Student: The starting design is a 68-residue minibinder with this sequence: DEEEREALIEELEELQKTAAEMGREIREKKKNPDSLSEEEKEELPEFVKNYIDFKSKVELIELELEEQ
Its target is a response regulatory domain-containing protein from an Omnitrophica bacterium: MPYIILLMEDDDVLRRYLAKLLRGDGFEVIEAPTIKTAVESVQEQKIDIVVADLKMPDDTAIGFMNKISDLRLHIPVIIMTAYGDWETYLEALDLGVCAYLNKPIEYSDLKEKIKIGLLKNKH

Folding the sequences together gives this model.
Amino acid sequence: MPYIILLMEDDDVLRRYLAKLLRGDGFEVIEAPTIKTAVESVQEQKIDIVVADLKMPDDTAIGFMNKISDLRLHIPVIIMTAYGDWETYLEALDLGVCAYLNKPIEYSDLKEKIKIGLLKNKH
Amino acid sequence: DEEEREALIEELEELQKTAAEMGREIREKKKNPDSLSEEEKEELPEFVKNYIDFKSKVELIELELEEQ
């Protein structure tokens, strides 16, 4: 069974590009252009890891992490961001973010962080 | 083997020491955010990112030792 990645990104071009690369590497990808659809997805099926843009049109990846914590879901979350103020980085650290990636995204870095997150979660 | 295990334990101890130093620095900056210079604020995102990556390396070594 392939690992299932929830990809939270509102930029349609970037989201489709990353999803194509991830599917090409054997992952299943659930695409979520909003926080609302992302929260629905984690309740509808098992998600192995989340890759999330920090800023989404209806909330932030921080807001998402709080929502899945309230649902008692323990899914590793990787945050992608172009806009990282220091307070946001500290907040994500306190919530146990799995990794940060700065935009523009290098796919090899994303793939590496996904592999690490999946290994840690298996244990 | 025992030599590989001992080498991993030594590496783990050094990485744990470094992670603790980074963690203390982060906690100090969080305690007094108004005292941070603009340079410190600009550097902190990369520092936090590196700290998270470093902790991941520690966890991977811990998992490897558990397999032995």
């Amino acid at each position: 069974m392939p690992y299932i990645i929830l990809l939270m990104e509102d930029d349609d071009v970037l989201r489709r590009y990353l999803a194509k690369l991830l599917r090409g590497d054997g992952f299943e990808v659930i695409e979520a252009p909003t926080i609302k659809t992302a929260v629905e997805s984690v309740q509808e099926q098992k998600i192995d890891i989340v890759v999330a843009d920090l800023k989404m049109p209806d909330d932030t990846a921080i807001g998402f992490m709080n929502k899945i914590s309230d649902l008692r879901l323990h899914i590793p979350v990787i945050i992608m961001t172009a806009y990282g103020d220091w307070e946001t980085y500290l907040e994500a650290l306190d919530l146990g973010v799995c990794a940060y990636l700065n935009k523009p995204i290098e796919y090899s870095d994303l793939k590496e962080k996904i592999k690490i997150g999946l290994l840690k979660n298996k244990h | 083997d025992e030599e590989e295990r001992e080498a991993l334990i030594e590496e783990l101890e050094e990485l744990q020491k470094t992670a603790a130093e980074m963690g203390r620095e982060i906690r100090e900056k969080k305690k007094n955010p108004d005292s941070l210079s603009e340079e410190e604020k600009e550097e902190l995102p990369e520092f936090v990112k590196n700290y998270i990556d470093f902790k991941s390396k520690v966890e991977l070594i811990e998992l490897e030792l558990e397999e032995q």
How does the binder sit?

Tutor: Mostly by its second helix. That helix, the preceding loop and part of the first helix cover the target's Trp86, Tyr89, Leu90, Leu93 and Tyr100. Further along, it meets the target's Ile116, Leu119 and His123. Binder residues Lys30, Asp53 and Glu59 form salt bridges with target residues Asp94, Lys113 and Lys120, respectively. All structures and binding effects here are model predictions, so experiments might show something different.

Student: Take this as the template, the best design so far. Where does a trial of Leu44→Phe and Pro45→Leu rank against it?

Tutor: Far below it in predicted binding. Both original residues touch the target's Trp86, with Leu44 also reaching Leu90 and Pro45 reaching Tyr89. Larger side chains may crowd this patch, but the variant cannot be placed reliably, so that is an inference.

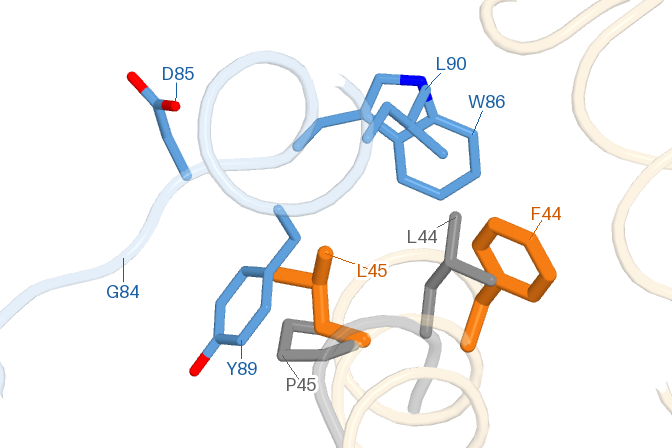
Pro45→Leu and Leu44→Phe near the target's Trp86, Tyr89 and Leu90, with old side chains gray, new ones orange and target residues blue. In every panel, a dashed line is a polar contact in that particular model; a bond that most other predictions lack is treated as absent in the text.

Student: If the binder carried Lys30→Phe and Lys49→Thr, would it bind more strongly?

Tutor: No, it is predicted to weaken greatly. Lys30 touches the target's Leu90 and pairs with Asp94, while Lys49 lies against Tyr100. Phenylalanine cannot form that salt bridge, a plausible cost, though the variant's position is too uncertain to confirm it.

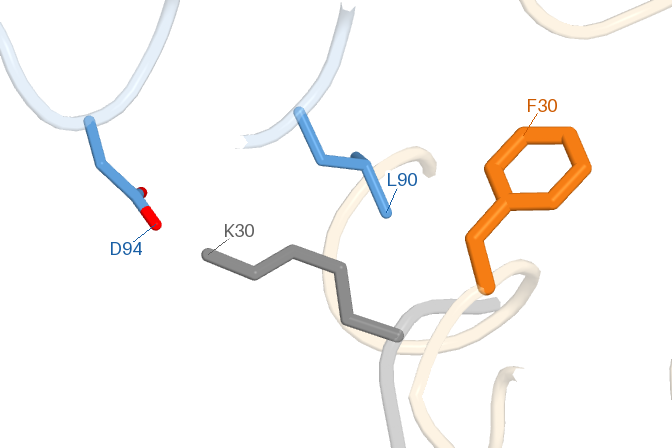
Lys30→Phe beside the target's Leu90 and Asp94.

Student: How would Asp53→Phe and Ser56→Trp change engagement with the target?

Tutor: They weaken predicted engagement sharply. Asp53 pairs with the target's Lys113, and Ser56 hydrogen-bonds to Lys120. No dependable complex emerges, but bulky aromatic rings seem poor substitutes for these small polar partners.

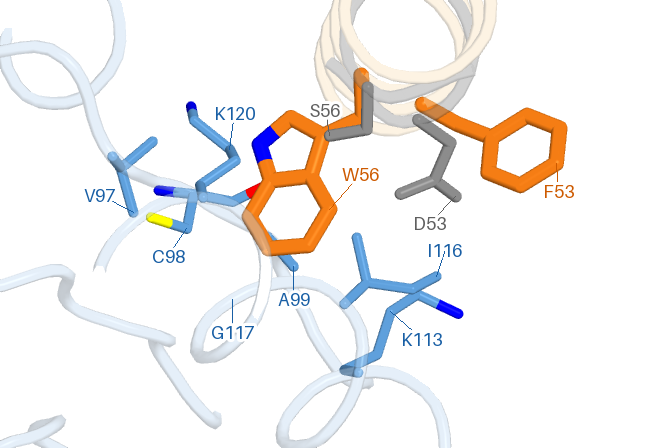
Ser56→Trp and Asp53→Phe near the target's Cys98, Lys113, Ile116 and Lys120.

Student: Do Lys30→Phe, Pro45→Asn, Asp53→Gln and Leu60→Val make a better binder?

Tutor: No, a much worse one by prediction. The mutations remove the charges facing the target's Asp94 and Lys113, put a polar group where proline meets Trp86 and Tyr89, and shorten the side chain against Ile116 and Leu119. With no trustworthy placement, the blame cannot be divided.

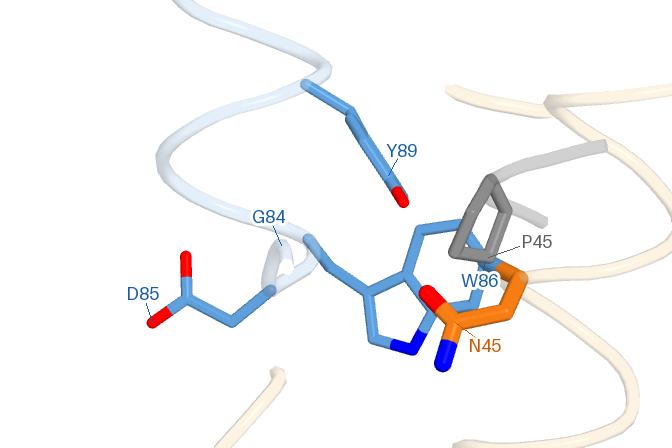
Pro45→Asn near the target's Trp86 and Tyr89.

Student: How should Tyr51→Ile with Ser56→Val be ranked?

Tutor: Well below the template in computed binding. Tyr51 rests against the target's Leu93, and Ser56 offers Lys120 a hydroxyl that valine lacks. Losing the ring or the hydrogen bond could matter, but the new arrangement is unresolved.

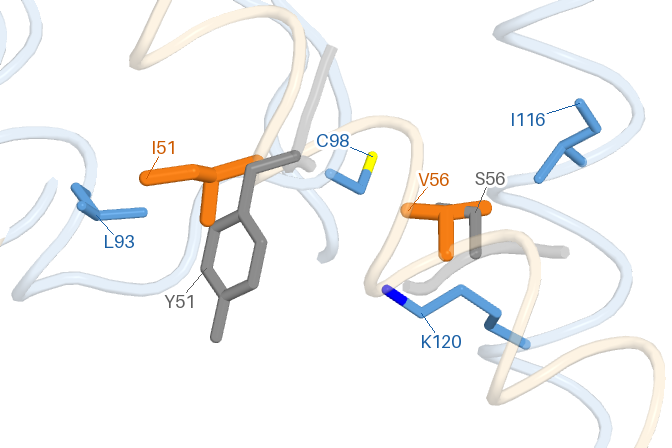
Ser56→Val and Tyr51→Ile near the target's Leu93 and Lys120.

Student: Would Ile26→Val, Ser56→Val, Leu60→Met and Glu66→Asn strengthen binding?

Tutor: No, predicted binding falls steeply, again without a reliable complex. Ile26 touches the target's Leu93, Leu60 meets Ile116 and Leu119, and Glu66 has no steady partner. Valine again removes the hydroxyl at 56, a suspicious common feature, though it is never tried alone.

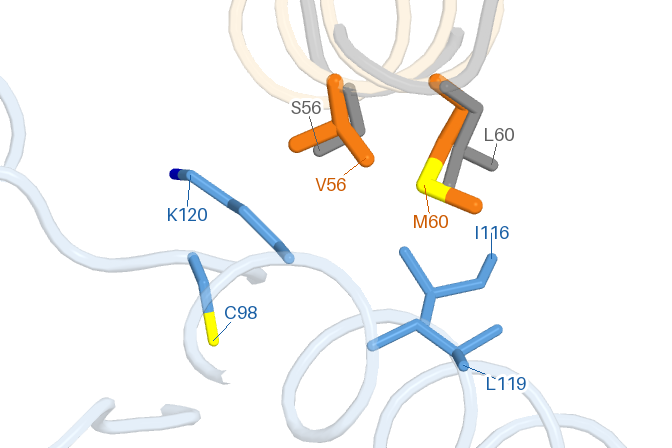
Leu60→Met and Ser56→Val near the target's Ile116, Leu119 and Lys120.

Student: What do Lys30→Arg, Val48→Ile, Ser56→Asn and Leu63→Ile do to engagement?

Tutor: They strengthen it in the prediction, and this becomes the template. Arg30 keeps the target's Leu90 and Asp94, and Ile63 keeps His123. Ile48 adds Leu90 to its contacts with Tyr89 and Leu93, while binder Leu44 loses Leu90. Asn56 retains the bond to Lys120, touches Ile116 and hydrogen-bonds to the Cys98 backbone. Its amide can both donate and accept hydrogen bonds, which may suit this spot, but the credit belongs to the set.

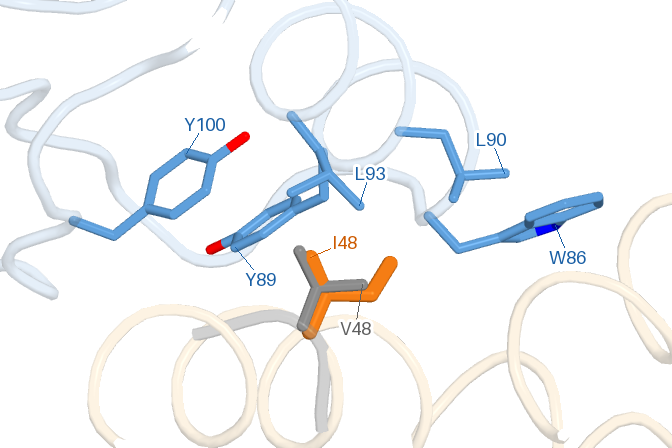
Val48→Ile among the target's Tyr89, Leu90 and Leu93.

Student: Is the binder better with Glu59→His and Glu67→Val?

Tutor: No, it is predicted to be worse. His59 still touches the target's Lys120 but loses the salt bridge. In this template Glu67 hydrogen-bonds to the target's His123, whereas Val67 makes no lasting contact. Either lost polar interaction could explain the decline.

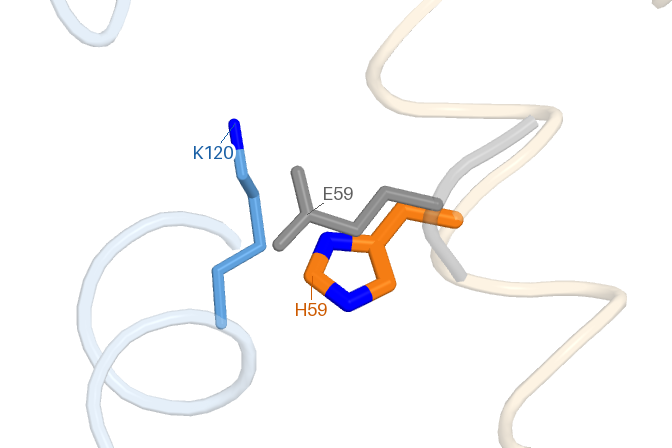
Glu59→His beside the target's Lys120.

Student: Where do Pro33→Ala and Leu60→Val place the design?

Tutor: Above the template in predicted binding, so both are carried forward. Ala33 still touches the target's Trp86, and Val60 still meets Ile116 and Leu119, so the contacts don't explain the gain. Val60 also appears in the poorly ranked fourth trial, a reminder that a group's result need not describe each member.

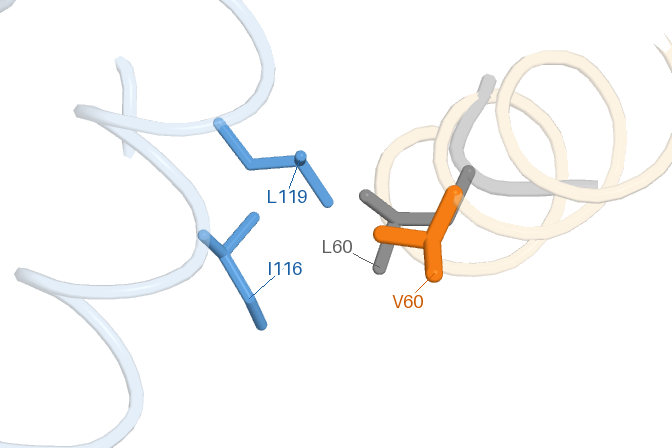
Leu60→Val against the target's Ile116 and Leu119.

Student: With Ile52→Leu and Glu59→Asp, would binding get stronger?

Tutor: No, it is expected to stay about the same, and the template stands. Leu52 adds the target's Val97 and Ala99 to Leu93 and Tyr100, and Asp59 preserves the Lys120 salt bridge. Binder Ile63 gains Lys120, while Ile48 loses Leu93. Touching more residues does not necessarily help.

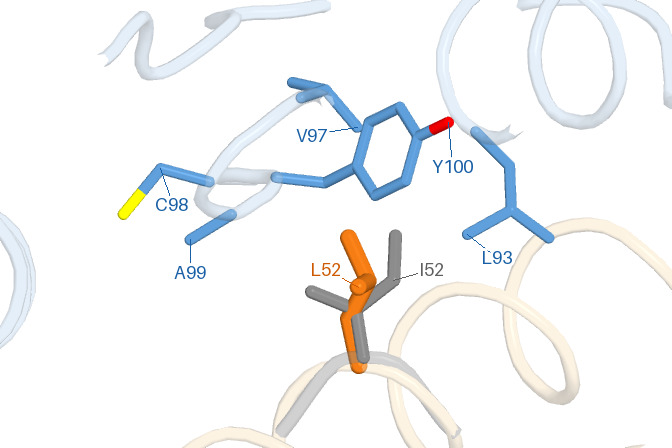
Ile52→Leu near the target's Leu93, Val97, Ala99 and Tyr100.

Student: How do Glu46→Gln and Ile52→Val affect engagement?

Tutor: They strengthen modelled engagement, giving a new template. Gln46 hydrogen-bonds to the target's Asn102, as Glu46 does, but without the charge. Val52 gives up Leu93 and keeps Tyr100, which binder Ile48 now reaches too. The smaller valine may let its neighbour settle closer, though neither mutation is isolated.

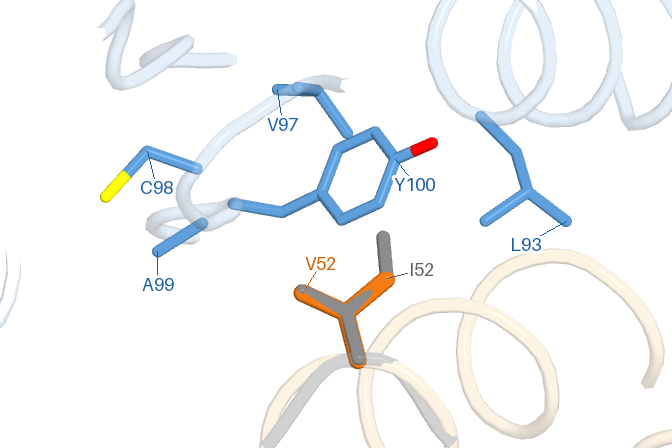
Ile52→Val near the target's Leu93 and Tyr100.

Student: Do Lys31→Glu, Ser37→Thr, Lys49→Thr and Ile61→Val improve the binder?

Tutor: No, it is predicted to be about the same, so none is kept. Positions 31, 37 and 61 have no steady target contact before or after. Lys49 touches the target's Tyr100 and Asn102 in this template, and Thr49 keeps only Tyr100. This tolerance points toward Phe30 as the likelier problem in the second trial, although the template differs.

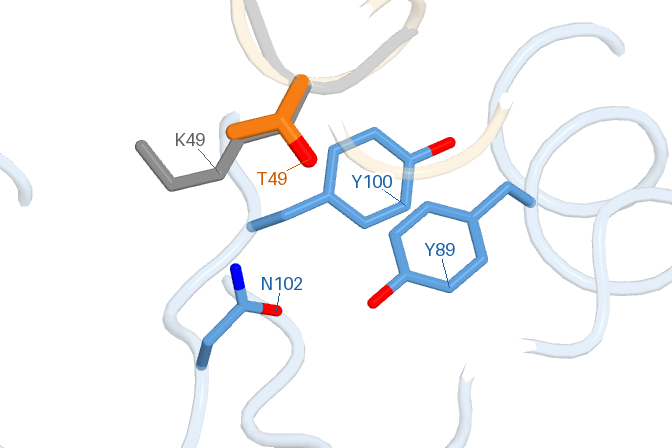
Lys49→Thr near the target's Tyr100 and Asn102.

Student: How does a trial of Arg30→Lys, Tyr51→His, Asn56→Ser and Ile63→Ala rank?

Tutor: Far below the template in predicted binding. Lys30 keeps the target's Leu90 but misses Asp94 here, while His51 still touches Leu93. Ser56 holds the Cys98 backbone but loses Ile116 and Lys120, and Ala63 lets go of Leu119 and His123. Binder Val52 gains Val97, but Gln46 and Lys49 lose Asn102, and Ile48 loses Tyr100. The interface seems to loosen in several places at once.

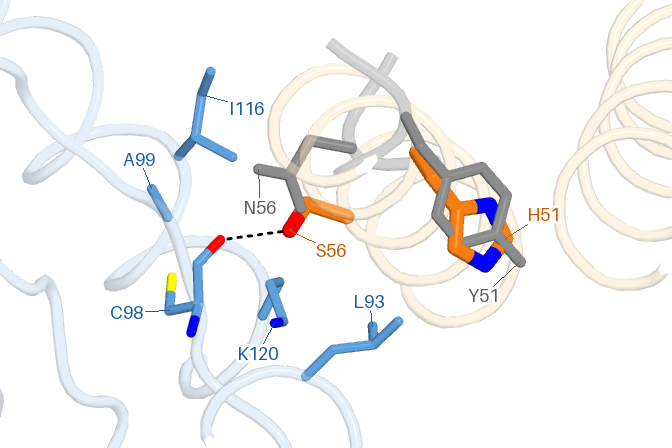
Asn56→Ser and Tyr51→His near the target's Leu93, Cys98, Ile116 and Lys120.

Student: If it carried Ile26→Met, Arg30→Phe, Ala33→Glu and Lys41→Arg, would it bind more tightly?

Tutor: No, computed binding is much weaker. Met26 keeps the target's Leu93. Phe30 touches Leu90 and Trp86 but forfeits the Asp94 salt bridge. Glu33 stays against Trp86 but brings its negative charge close to the target's Glu87. Arg41 only grazes Trp86, and binder Leu36 loses it. Lost attraction, added repulsion and poorer cover of the tryptophan may all contribute.

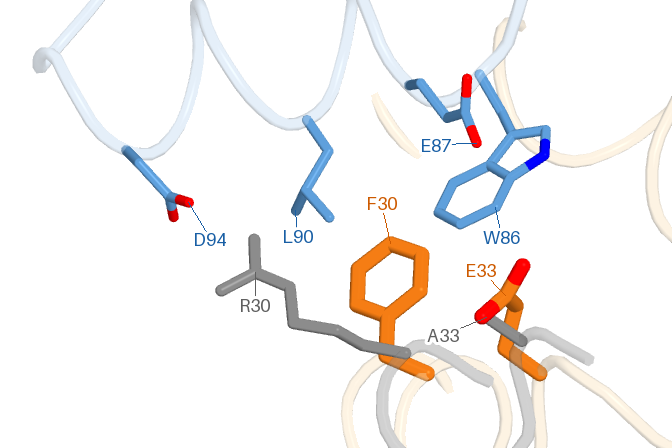
Arg30→Phe and Ala33→Glu near the target's Trp86, Glu87, Leu90 and Asp94.

Student: How would Lys49→Thr with Glu59→Asp change engagement?

Tutor: Predicted engagement is essentially unchanged, so the template stays. Thr49 keeps the target's Tyr100 and loses Asn102. Asp59 still pairs with Lys120, which binder Ile63 also touches now. At 59, charge appears to matter more than length.

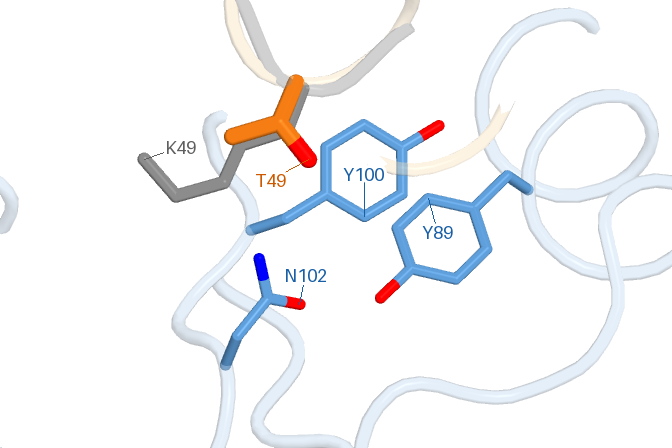
Lys49→Thr beside the target's Tyr100 and Asn102.

Student: Do Glu10→Ala and Lys49→Thr make it a better binder?

Tutor: No, the prediction is about the same, and neither is kept. Position 10 has no steady target partner with either side chain. Thr49 again retains the target's Tyr100 without Asn102, suggesting that the latter contact is dispensable.

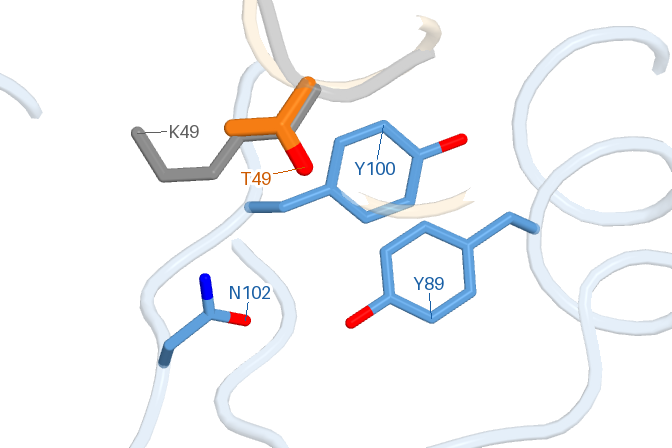
Lys49→Thr with the target's Tyr89, Tyr100 and Asn102.

Student: And where do Glu42→Lys and Lys49→Thr rank?

Tutor: Roughly level with the template in predicted binding, so it stands. Position 42 makes no steady target contact with either charge. Thr49 touches the target's Tyr100 and this time hydrogen-bonds to Asn102, with no evident benefit.

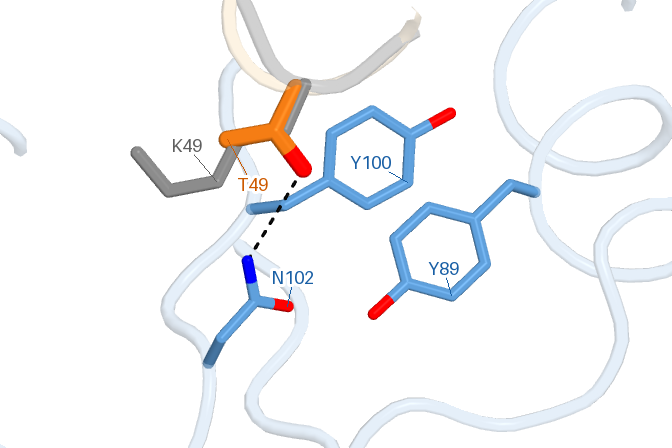
Lys49→Thr near the target's Tyr89, Tyr100 and Asn102.

Student: Which design is best overall?

Tutor: The template from the eleventh trial, carrying Lys30→Arg, Pro33→Ala, Glu46→Gln, Val48→Ile, Ile52→Val, Ser56→Asn, Leu60→Val and Leu63→Ile. Its interface is confidently modelled, and it is predicted to bind far better than the start. Its sequence is: DEEEREALIEELEELQKTAAEMGREIREKRKNADSLSEEEKEELPQFIKNYVDFKNKVEVIEIELEEQ

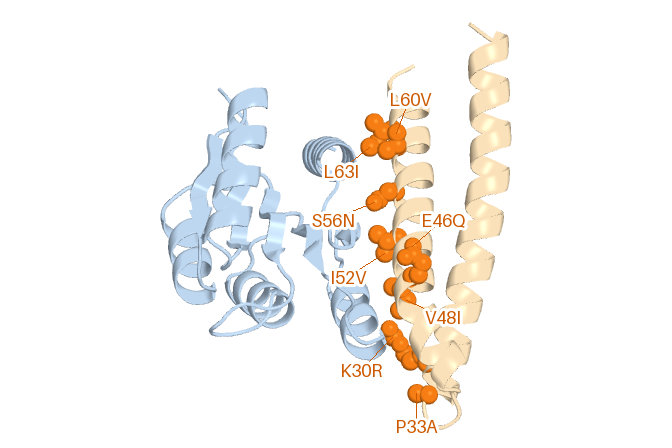
The whole final complex, with the target pale blue, the binder pale orange and side chains that differ from the start as orange spheres.

Student: So what does this target want from a binder?

Tutor: The predictions favor modestly sized nonpolar side chains over its greasy surfaces, though the mutations come in groups and individual preferences are inferred. Binder Ala33, Leu36, Leu44 and Pro45, helped by Lys41, cover the target's Trp86. Ile26, Ile48, Tyr51 and Val52 cover the patch formed by Tyr89, Leu90, Leu93 and Tyr100, while Val60 and Ile63 meet Ile116, Leu119 and His123.

They also favor matched polar partners: arginine at binder position 30 for the target's Asp94, aspartate at 53 for Lys113, either acid at 59 for Lys120, and asparagine at 56 for the Cys98 backbone and Lys120. Gln46 and Glu67 add hydrogen bonds to Asn102 and His123, and position 49 accepts lysine or threonine.

The designs predicted to do worse suggest avoiding extra bulk at 44 and 45, nonpolar side chains at 56, an acid at 33 near the target's Glu87, alanine at 63, and uncharged replacements for the salt bridges at 30, 53 and 59.